Scientist: The target is a bacterial RelE/ParE family toxin from a type II toxin-antitoxin system.

Target sequence: MRVELSAYVEPDLDEIAAYIAADHPARAVSFIDEIAERFKRIGENPRLYQVRPDIRPDMRLAVHGKYLIMFWILVDSVSIERVVHGSRNLVDLAYPEGHTGNA

Starting minibinder sequence: MTKKESLREAKKALKAGDNERTFQLLMSELIKAAGNPRARLLFRLLSKEKRKAIAAGDGTNEVSAETLQRYIDAIEAIQ

A model of the two together, with the target as the first chain:
Amino acid sequence: MRVELSAYVEPDLDEIAAYIAADHPARAVSFIDEIAERFKRIGENPRLYQVRPDIRPDMRLAVHGKYLIMFWILVDSVSIERVVHGSRNLVDLAYPEGHTGNA
Amino acid sequence: MTKKESLREAKKALKAGDNERTFQLLMSELIKAAGNPRARLLFRLLSKEKRKAIAAGDGTNEVSAETLQRYIDAIEAIQ
């Protein structure tokens, strides 16, 4: 399936890469390469990943080291929503403060 | 200059204690390599290190020698 990235993914990855690069710039590069490969893998077999309805309906997680990739399966694509450290509050991240939740 | 020549000059400048010249040589190399996504990432990250050094307010506005060495190594390693 085609892989789409939400508007949150690039800032998420930049934050993680900057955190890693404080000590290891080369590792920040390899981490981004690993994540990009993982997105491709998710798109190939997205239904292999566990649904986590306790976080948000139809939300799925893929584990990558200490980080989690949060995504959904759409009609023709996989939407990657967030890439976050596993210690983060996943419910807060699955429901971003936003205007669509207002009504 | 080639990537190899630029990194040699950057290492020489770093050994001479010229952090600002080292930084400029690395940024110039990353700009030349901007067709490579890995080089674009290192450009953003090293730019952020420079902004942090300026924001530190200690008057030097310089990225540390240790940080510059790590970026030399990272630039040397990318394909």
């Amino acid at each position: 399936m085609r892989v789409e990235l939400s508007a949150y993914v690039e800032p998420d990855l930049d934050e993680i890469a900057a955190y890693i690069a404080a000590d290891h710039p080369a590792r920040a590069v390899s981490f981004i390469d690993e994540i990009a490969e993982r997105f491709k893998r998710i798109g190939e077999n997205p239904r292999l990943y566990q649904v986590r309805p306790d976080i948000r309906p139809d939300m799925r997680l893929a584990v990558h080291g200490k980080y989690l990739i949060m995504f959904w399966i759409l009609v023709d694509s996989v939407s990657i929503e967030r890439v976050v450290h596993g210690s983060r509050n996943l419910v807060d991240l699955a429901y971003p403060e936003g205007h669509t939740g207002n009504a | 200059m080639t990537k190899k020549e630029s990194l040699r000059e950057a290492k020489k400048a770093l050994k001479a204690g010229d952090n600002e010249r080292t930084f400029q040589l690395l940024m110039s190399e990353l700009i030349k390599a901007a067709g490579n996504p890995r080089a674009r990432l290192l450009f953003r990250l090293l730019s952020k290190e420079k902004r942090k050094a300026i924001a530190a307010g200690d008057g030097t506005n310089e990225v540390s020698a240790e940080t510059l060495q790590r970026y030399i190594d990272a630039i040397e390693a990318i394909q």

All structures and binding effects discussed here come from prediction, not laboratory measurement.

In the first round, is the binder edit p.Arg38His expected to raise or lower affinity?

Colleague: It is expected to raise it, so His38 enters the baseline, the best design so far. In the binder's third helix, Arg38 rests against the target's Val29 and forms a salt bridge with its Asp33. Histidine keeps the Val29 contact and hydrogen-bonds to Asp33 instead. A shorter, less flexible side chain may suit that gap, though the contacts alone don't explain the gain.

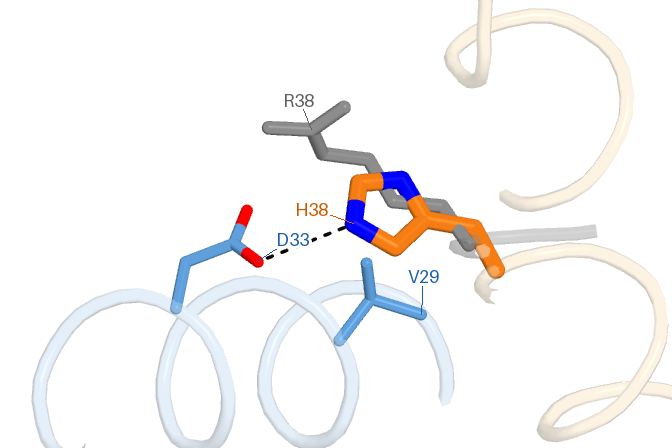
The p.Arg38His edit beside target Val29 and Asp33, with the old side chain gray, the new one orange and target residues blue. Throughout, dashed lines are the polar contacts of just the one model drawn; the text counts only contacts that most of the models share.

Scientist: Would you expect p.Leu41Ile to destabilise the complex?

Colleague: Yes, it is likely destabilised. Leu41, on the same helix, lies against the target's hydrophobic Val29 and Ile32. Isoleucine keeps only Ile32, and a new hydrogen bond from binder Arg70 to the backbone of target Ala22 doesn't make up the difference. The two side chains are equal in size but branch at different points, which suggests that shape matters here.

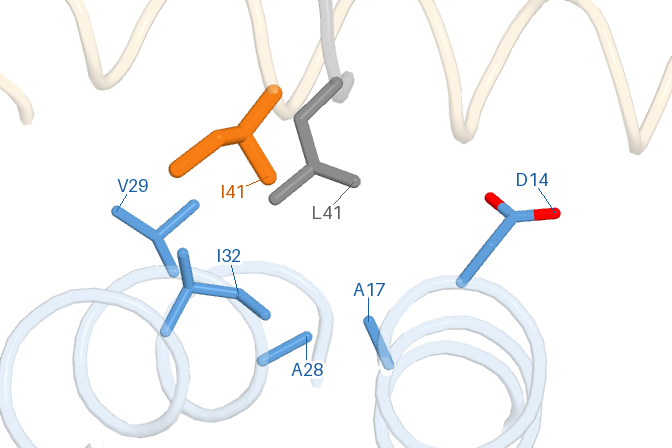
The p.Leu41Ile edit, with target Val29 and Ile32 among the residues drawn.

Scientist: Would the p.His38Ile + p.Leu41Phe variant be predicted to bind more weakly or more strongly than the baseline?

Colleague: Much more weakly, most likely, and it has no reliable placement on the target. Isoleucine cannot make His38's hydrogen bond to target Asp33, and phenylalanine may crowd target Val29 and Ile32. Either edit could be responsible.

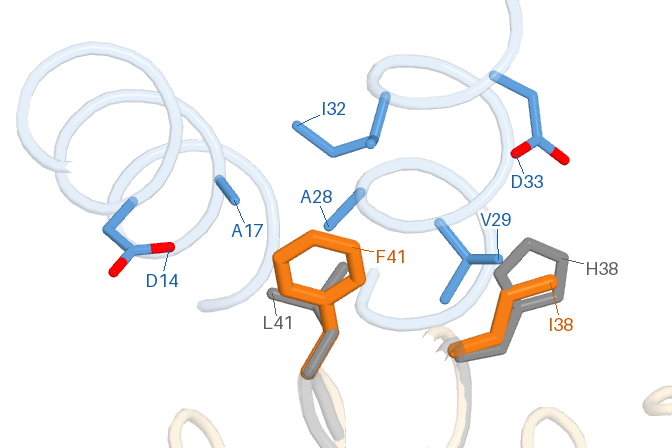
The p.His38Ile + p.Leu41Phe variant laid onto the earlier design's pose, near target Val29, Ile32 and Asp33.

Scientist: Is the modelled binding tighter or looser with p.Leu41Tyr + p.Lys52Arg?

Colleague: Far looser, with no dependable binding arrangement. Tyrosine brings a large ring and a hydroxyl to the target's nonpolar Val29 and Ile32. Binder Lys52 only grazes target Ala22, and arginine preserves its charge. That makes tyrosine the more natural suspect, but the pair doesn't establish it.

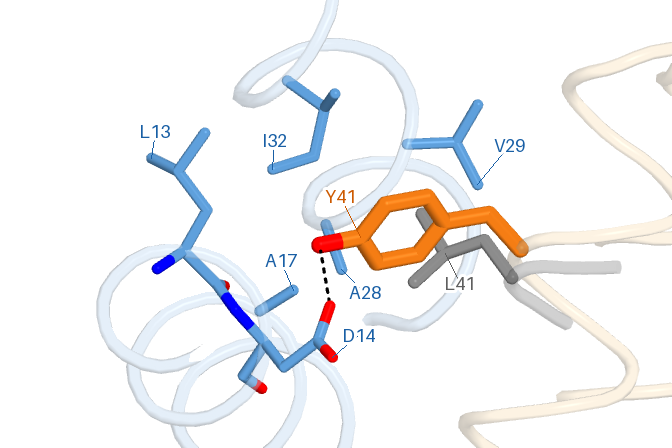
The p.Leu41Tyr edit, with target residues including Val29 and Ile32.

Scientist: What is the expected effect of p.His38Lys + p.Leu42Tyr on affinity?

Colleague: A large reduction is expected, and the binder's position becomes uncertain. In the baseline, Leu42 on the third helix covers the target's Pro25 and Val29, where tyrosine may be too bulky. Lysine could in principle pair with target Asp33 in place of His38, but its own effect can't be separated out.

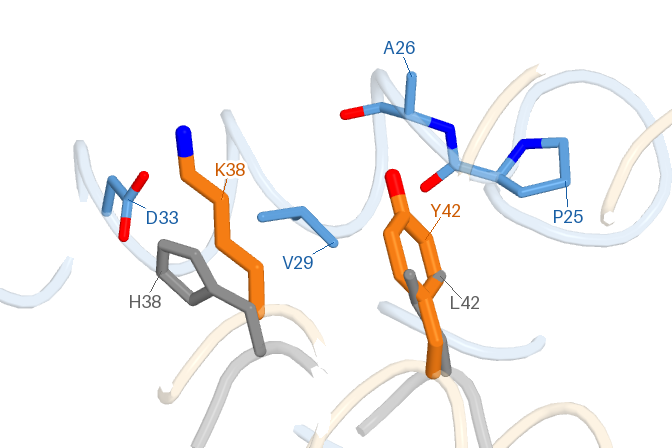
The p.His38Lys + p.Leu42Tyr edits near target Pro25, Val29 and Asp33.

Scientist: Is p.Leu41Phe + p.Ala74Arg likely to make the complex less stable?

Colleague: Yes, much less stable in the prediction, which offers no trustworthy docking. Ala74, in the binder's fourth helix, sits against target Pro25 and Ala26. Arginine puts a long, charged chain where a methyl group fits. Phe41 again replaces the leucine beside target Val29 and Ile32, and again shares the blame with another edit.

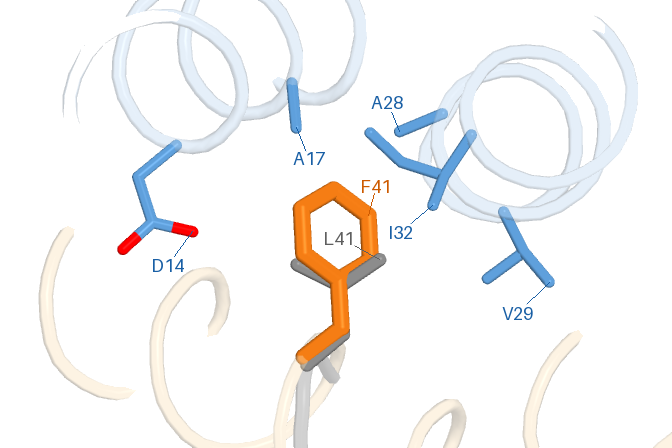
The p.Leu41Phe edit laid onto the earlier design's pose, near target Val29 and Ile32.

Scientist: Should p.Leu41Met + p.Leu45Met bind more weakly or more strongly, by prediction?

Colleague: Far more weakly, most likely; the model cannot place it with confidence. Binder Leu45 lies across the target's Ala17, Ala18 and Ala21, extending the nonpolar stripe that Leu41 makes over target Val29 and Ile32. Methionine is also hydrophobic, but unbranched and more flexible. Hydrophobicity alone therefore seems insufficient for at least one of these positions.

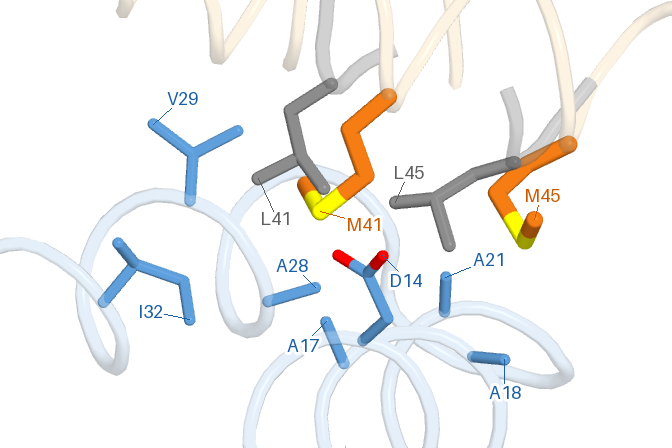
The p.Leu41Met + p.Leu45Met edits near target Ala17, Ala18, Ala21, Val29 and Ile32.

Scientist: Is p.Leu42Lys + p.Ala74Asn predicted to hold the target more tightly or more loosely than the baseline?

Colleague: Much more loosely, and no clear bound arrangement emerges. Binder Leu42 and Ala74 both touch target Pro25, with the leucine also reaching Val29 and the alanine Ala26. Charged or polar groups on that patch would probably give up water without finding good partners, though I can't say which edit costs more.

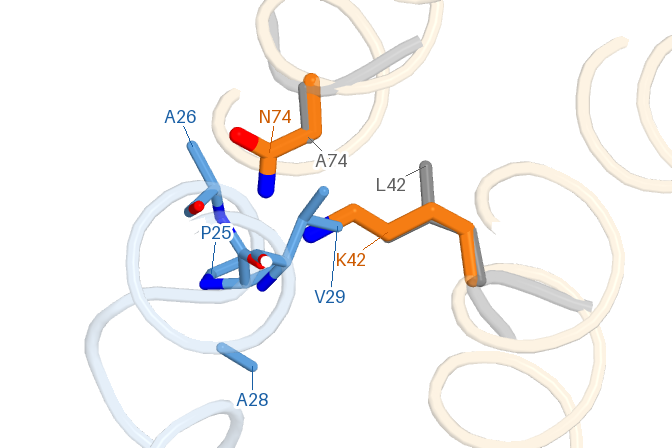
The p.Leu42Lys + p.Ala74Asn variant laid onto the earlier design's pose, near target Pro25, Ala26 and Val29.

Scientist: Is p.Leu42Phe by itself expected to enhance or reduce affinity?

Colleague: It is expected to reduce it sharply, leaving the docking unresolved. Phenylalanine is nonpolar, like the target's Pro25 and Val29, so polarity is an unlikely cause. Its broad, flat ring probably cannot settle into the space that leucine fills.

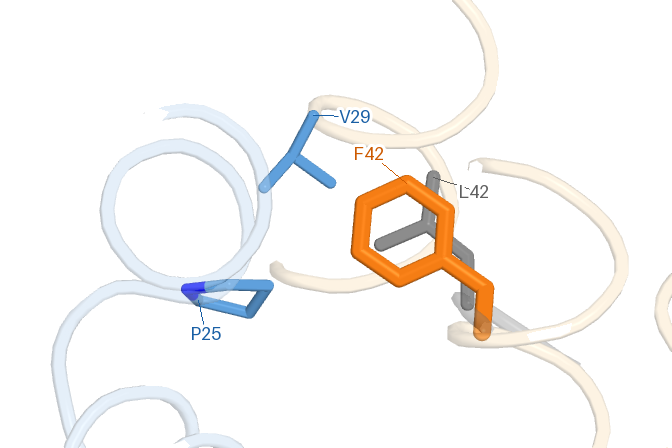
The p.Leu42Phe edit beside target Pro25 and Val29.

Scientist: Would you expect p.Leu45Phe to destabilise the complex?

Colleague: Yes, severely, and the prediction no longer settles on a binding position. The target's Ala17, Ala18 and Ala21 have tiny side chains, letting the partners come close around Leu45. A rigid ring may hold them apart.

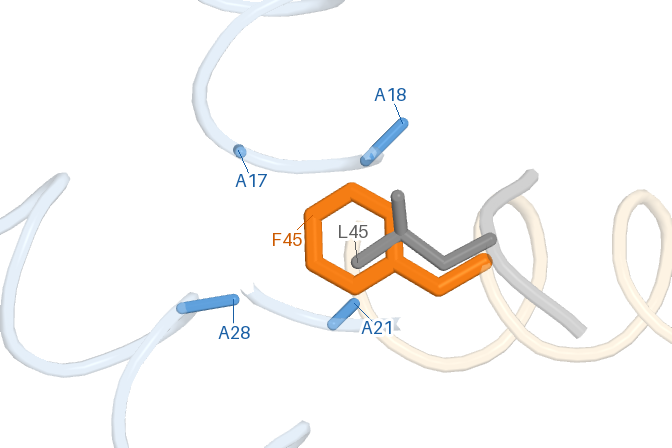
The p.Leu45Phe edit beside target Ala17, Ala18 and Ala21.

Scientist: Would p.Leu42Pro be a weaker or a stronger binder in the prediction?

Colleague: Much weaker, most likely, with no credible placement. Proline lacks leucine's reach toward target Pro25 and Val29. It also has no backbone amide hydrogen, so it may distort the helix that carries most of the binder's contacts.

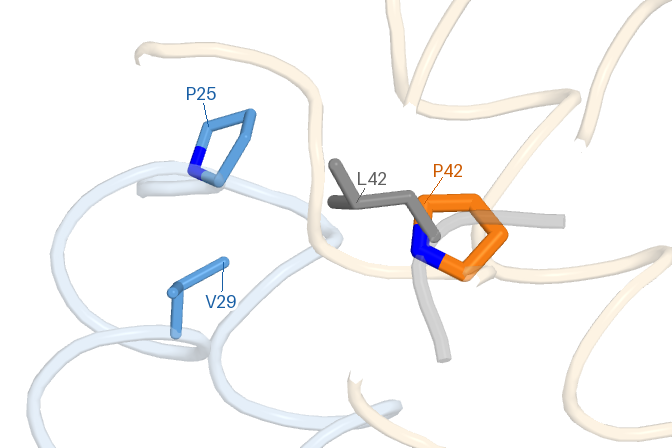
The p.Leu42Pro edit beside target Pro25 and Val29.

Scientist: Does p.Ala74Trp tighten or loosen the computed binding?

Colleague: It loosens it greatly, and the bound position is in doubt. Alanine fits closely against target Pro25 and Ala26, and tryptophan is the largest side chain available. Since this edit comes alone, it gives more direct evidence that the position has little room.

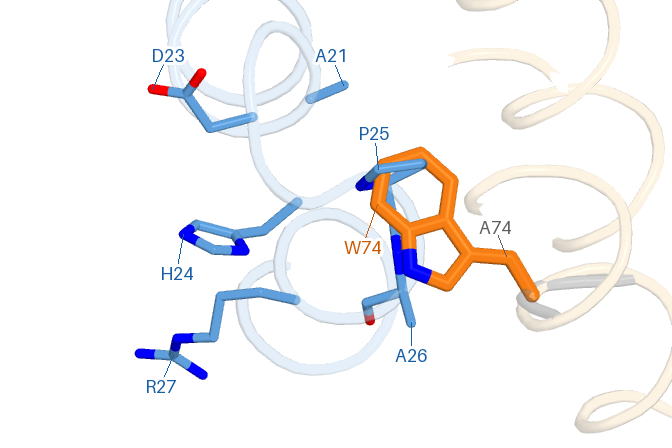
The p.Ala74Trp variant laid onto the earlier design's pose, near target residues including Pro25 and Ala26.

Scientist: Which way is p.Leu41Arg + p.Ala74Gly expected to move affinity?

Colleague: Far downward, by prediction, without a convincing complex. Arginine brings charge to the hydrophobic contact with target Val29 and Ile32. Glycine removes the methyl group that touches target Pro25 and Ala26, and tends to weaken helices. Either or both could matter.

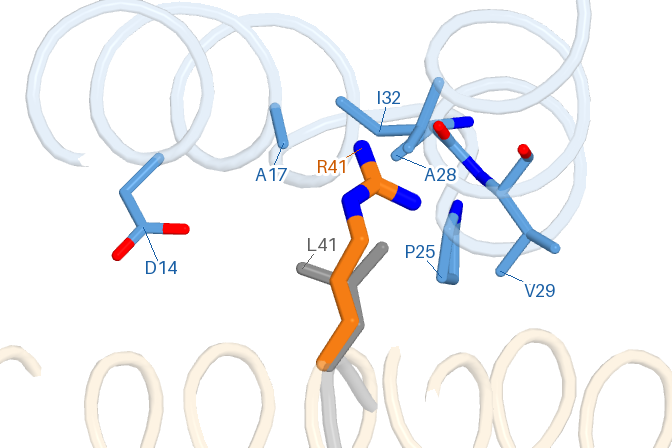
The p.Leu41Arg edit laid onto the earlier design's pose, near target Val29 and Ile32.

Scientist: Is the complex likely to lose stability with p.Leu42Glu?

Colleague: Yes, it likely loses a great deal, and the model is unsure where the binder sits. Target Pro25 and Val29 offer a carboxylate no charged partner. With aromatic, cyclic and acidic replacements each faring badly alone, position 42 appears to need both leucine's shape and its nonpolar character.

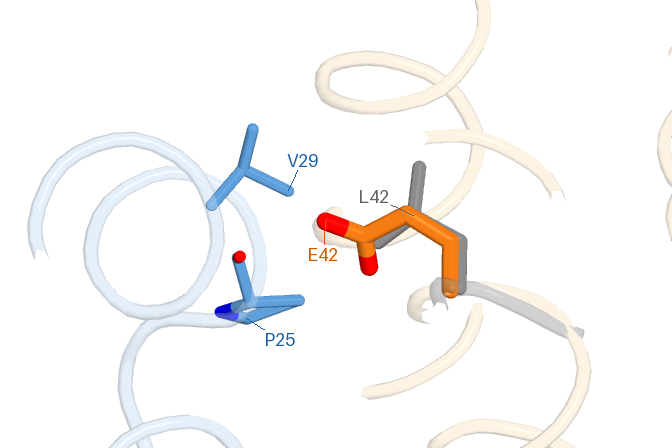
The p.Leu42Glu variant laid onto the earlier design's pose, beside target Pro25 and Val29.

Scientist: Would you predict weaker or stronger binding for p.Glu49Leu?

Colleague: Much weaker, most likely. Glu49, on the binder's third helix, only brushes target Ala21 and Ala22, and leucine makes no lasting contact there. Elsewhere, binder Leu45 loses target Ala21 and binder Lys48 loses target Ala18, while binder Arg70 gains a hydrogen bond to the backbone of target Ala22. This suggests that an edit at the rim can shift how the whole helix sits.

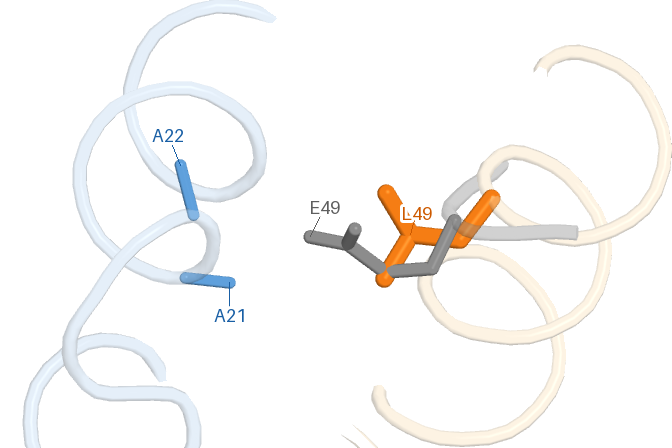
The p.Glu49Leu edit beside target Ala21 and Ala22.

Scientist: And is p.Glu49Ile modelled as binding more tightly or more loosely than the baseline?

Colleague: Far more loosely, this time without a reliable placement. Glutamate's faint contact with target Ala21 and Ala22 doesn't explain so large an effect. Both hydrophobic replacements remove its charge, so perhaps it helps to organise the binder itself.

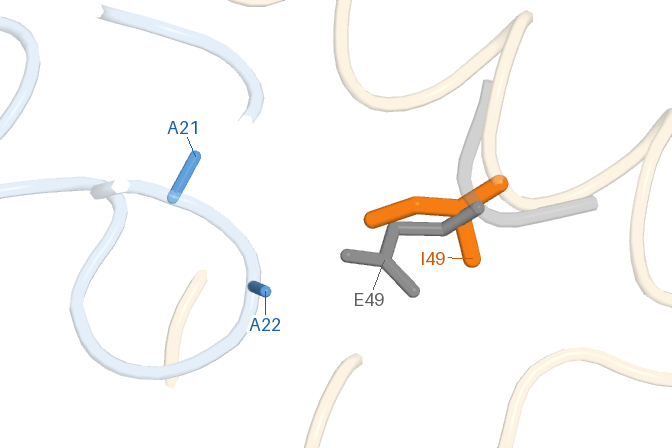
The p.Glu49Ile edit beside target Ala21 and Ala22.

Scientist: Is p.Ile31Lys + p.Lys48Arg expected to enhance or reduce affinity?

Colleague: It is expected to enhance it, and both edits join His38 in the baseline. Binder Lys48 rests on target Ala18. Arginine keeps that contact and adds a salt bridge to target Glu15, which its longer reach and broad charged group may make easier. Position 31, in the binder's second helix, has no persistent target contact before or after. The salt bridge is a plausible explanation, but neither edit appears alone, so Lys31 may contribute too.

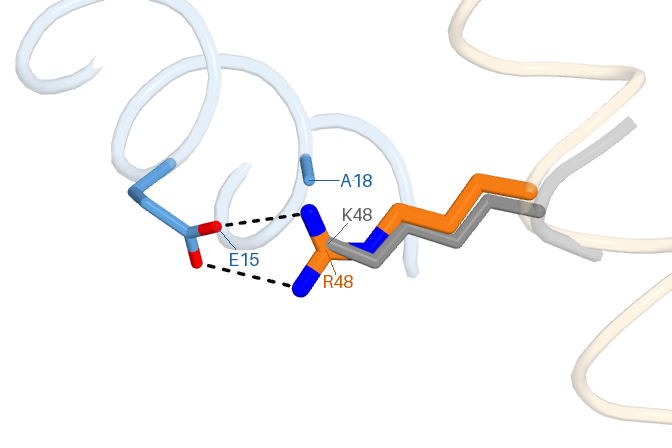
The p.Lys48Arg edit beside target Glu15 and Ala18.

Scientist: Would you expect p.Arg48Leu + p.Ala74Glu to destabilise the complex?

Colleague: Yes, it is likely much less stable than the new baseline, with no well-defined docking. Leucine cannot keep Arg48's salt bridge to target Glu15, and glutamate puts bulk and charge against target Pro25 and Ala26. Their separate effects are unknown.

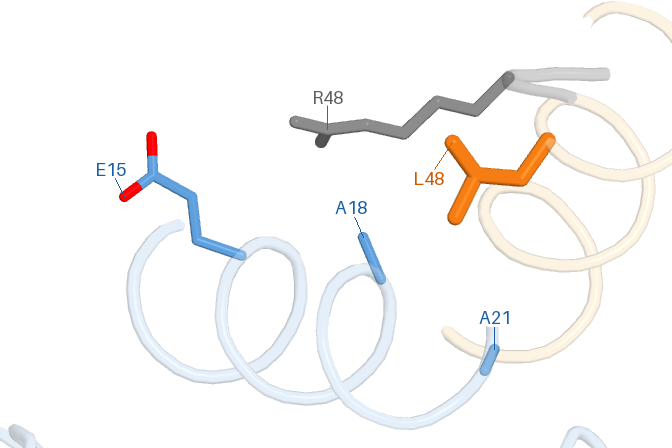
The p.Arg48Leu edit near target Glu15, Ala18 and Ala21.

Scientist: Which design comes out best overall?

Colleague: The one carrying p.Ile31Lys + p.Arg38His + p.Lys48Arg. It is predicted to bind far better than the starting design, with a confidently modelled interface.

Its sequence is: MTKKESLREAKKALKAGDNERTFQLLMSELKKAAGNPHARLLFRLLSREKRKAIAAGDGTNEVSAETLQRYIDAIEAIQ

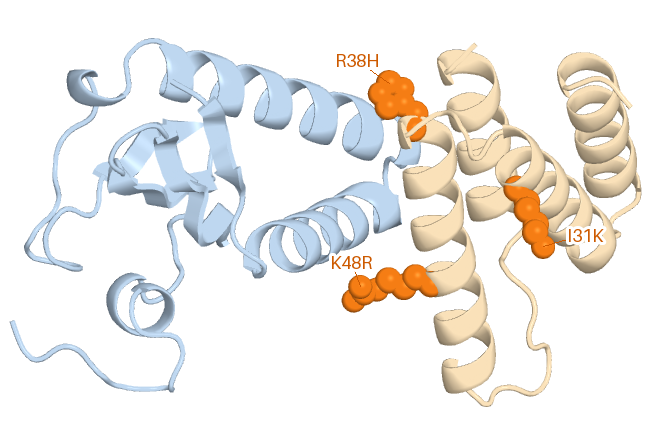
The whole final complex, with the target pale blue, the binder pale orange and side chains that differ from the start as orange spheres.

Scientist: So what does this target want from a binder?

Colleague: The predictions favor a closely fitted nonpolar centre with polar partners around it. On the binder's third helix, they favor leucine at 41 against target Val29 and Ile32, at 42 against Val29, and at 45 across Ala17, Ala18 and Ala21. On the fourth helix, they favor a small alanine at 74 against target Pro25 and Ala26, with binder Tyr71 also resting on Pro25.

Around that centre, the target's acidic residues each have a partner: binder His38 hydrogen-bonds to Asp33, while binder Arg44, Arg48 and Arg70 form salt bridges with Asp14, Glu15 and Asp23, respectively. Positions 44, 70 and 71 are never edited, so their importance is inferred from contacts alone, and Arg48's benefit is seen only together with Lys31.

The predictions argue against aromatic rings at binder positions 42, 45 and 74, proline or glutamate at 42, and even isoleucine at 41. Other bulky, polar or charged residues in the centre also fare poorly, though only in paired edits. At the rim, they favor keeping binder Glu49 over leucine or isoleucine, even though it makes so little contact with the target.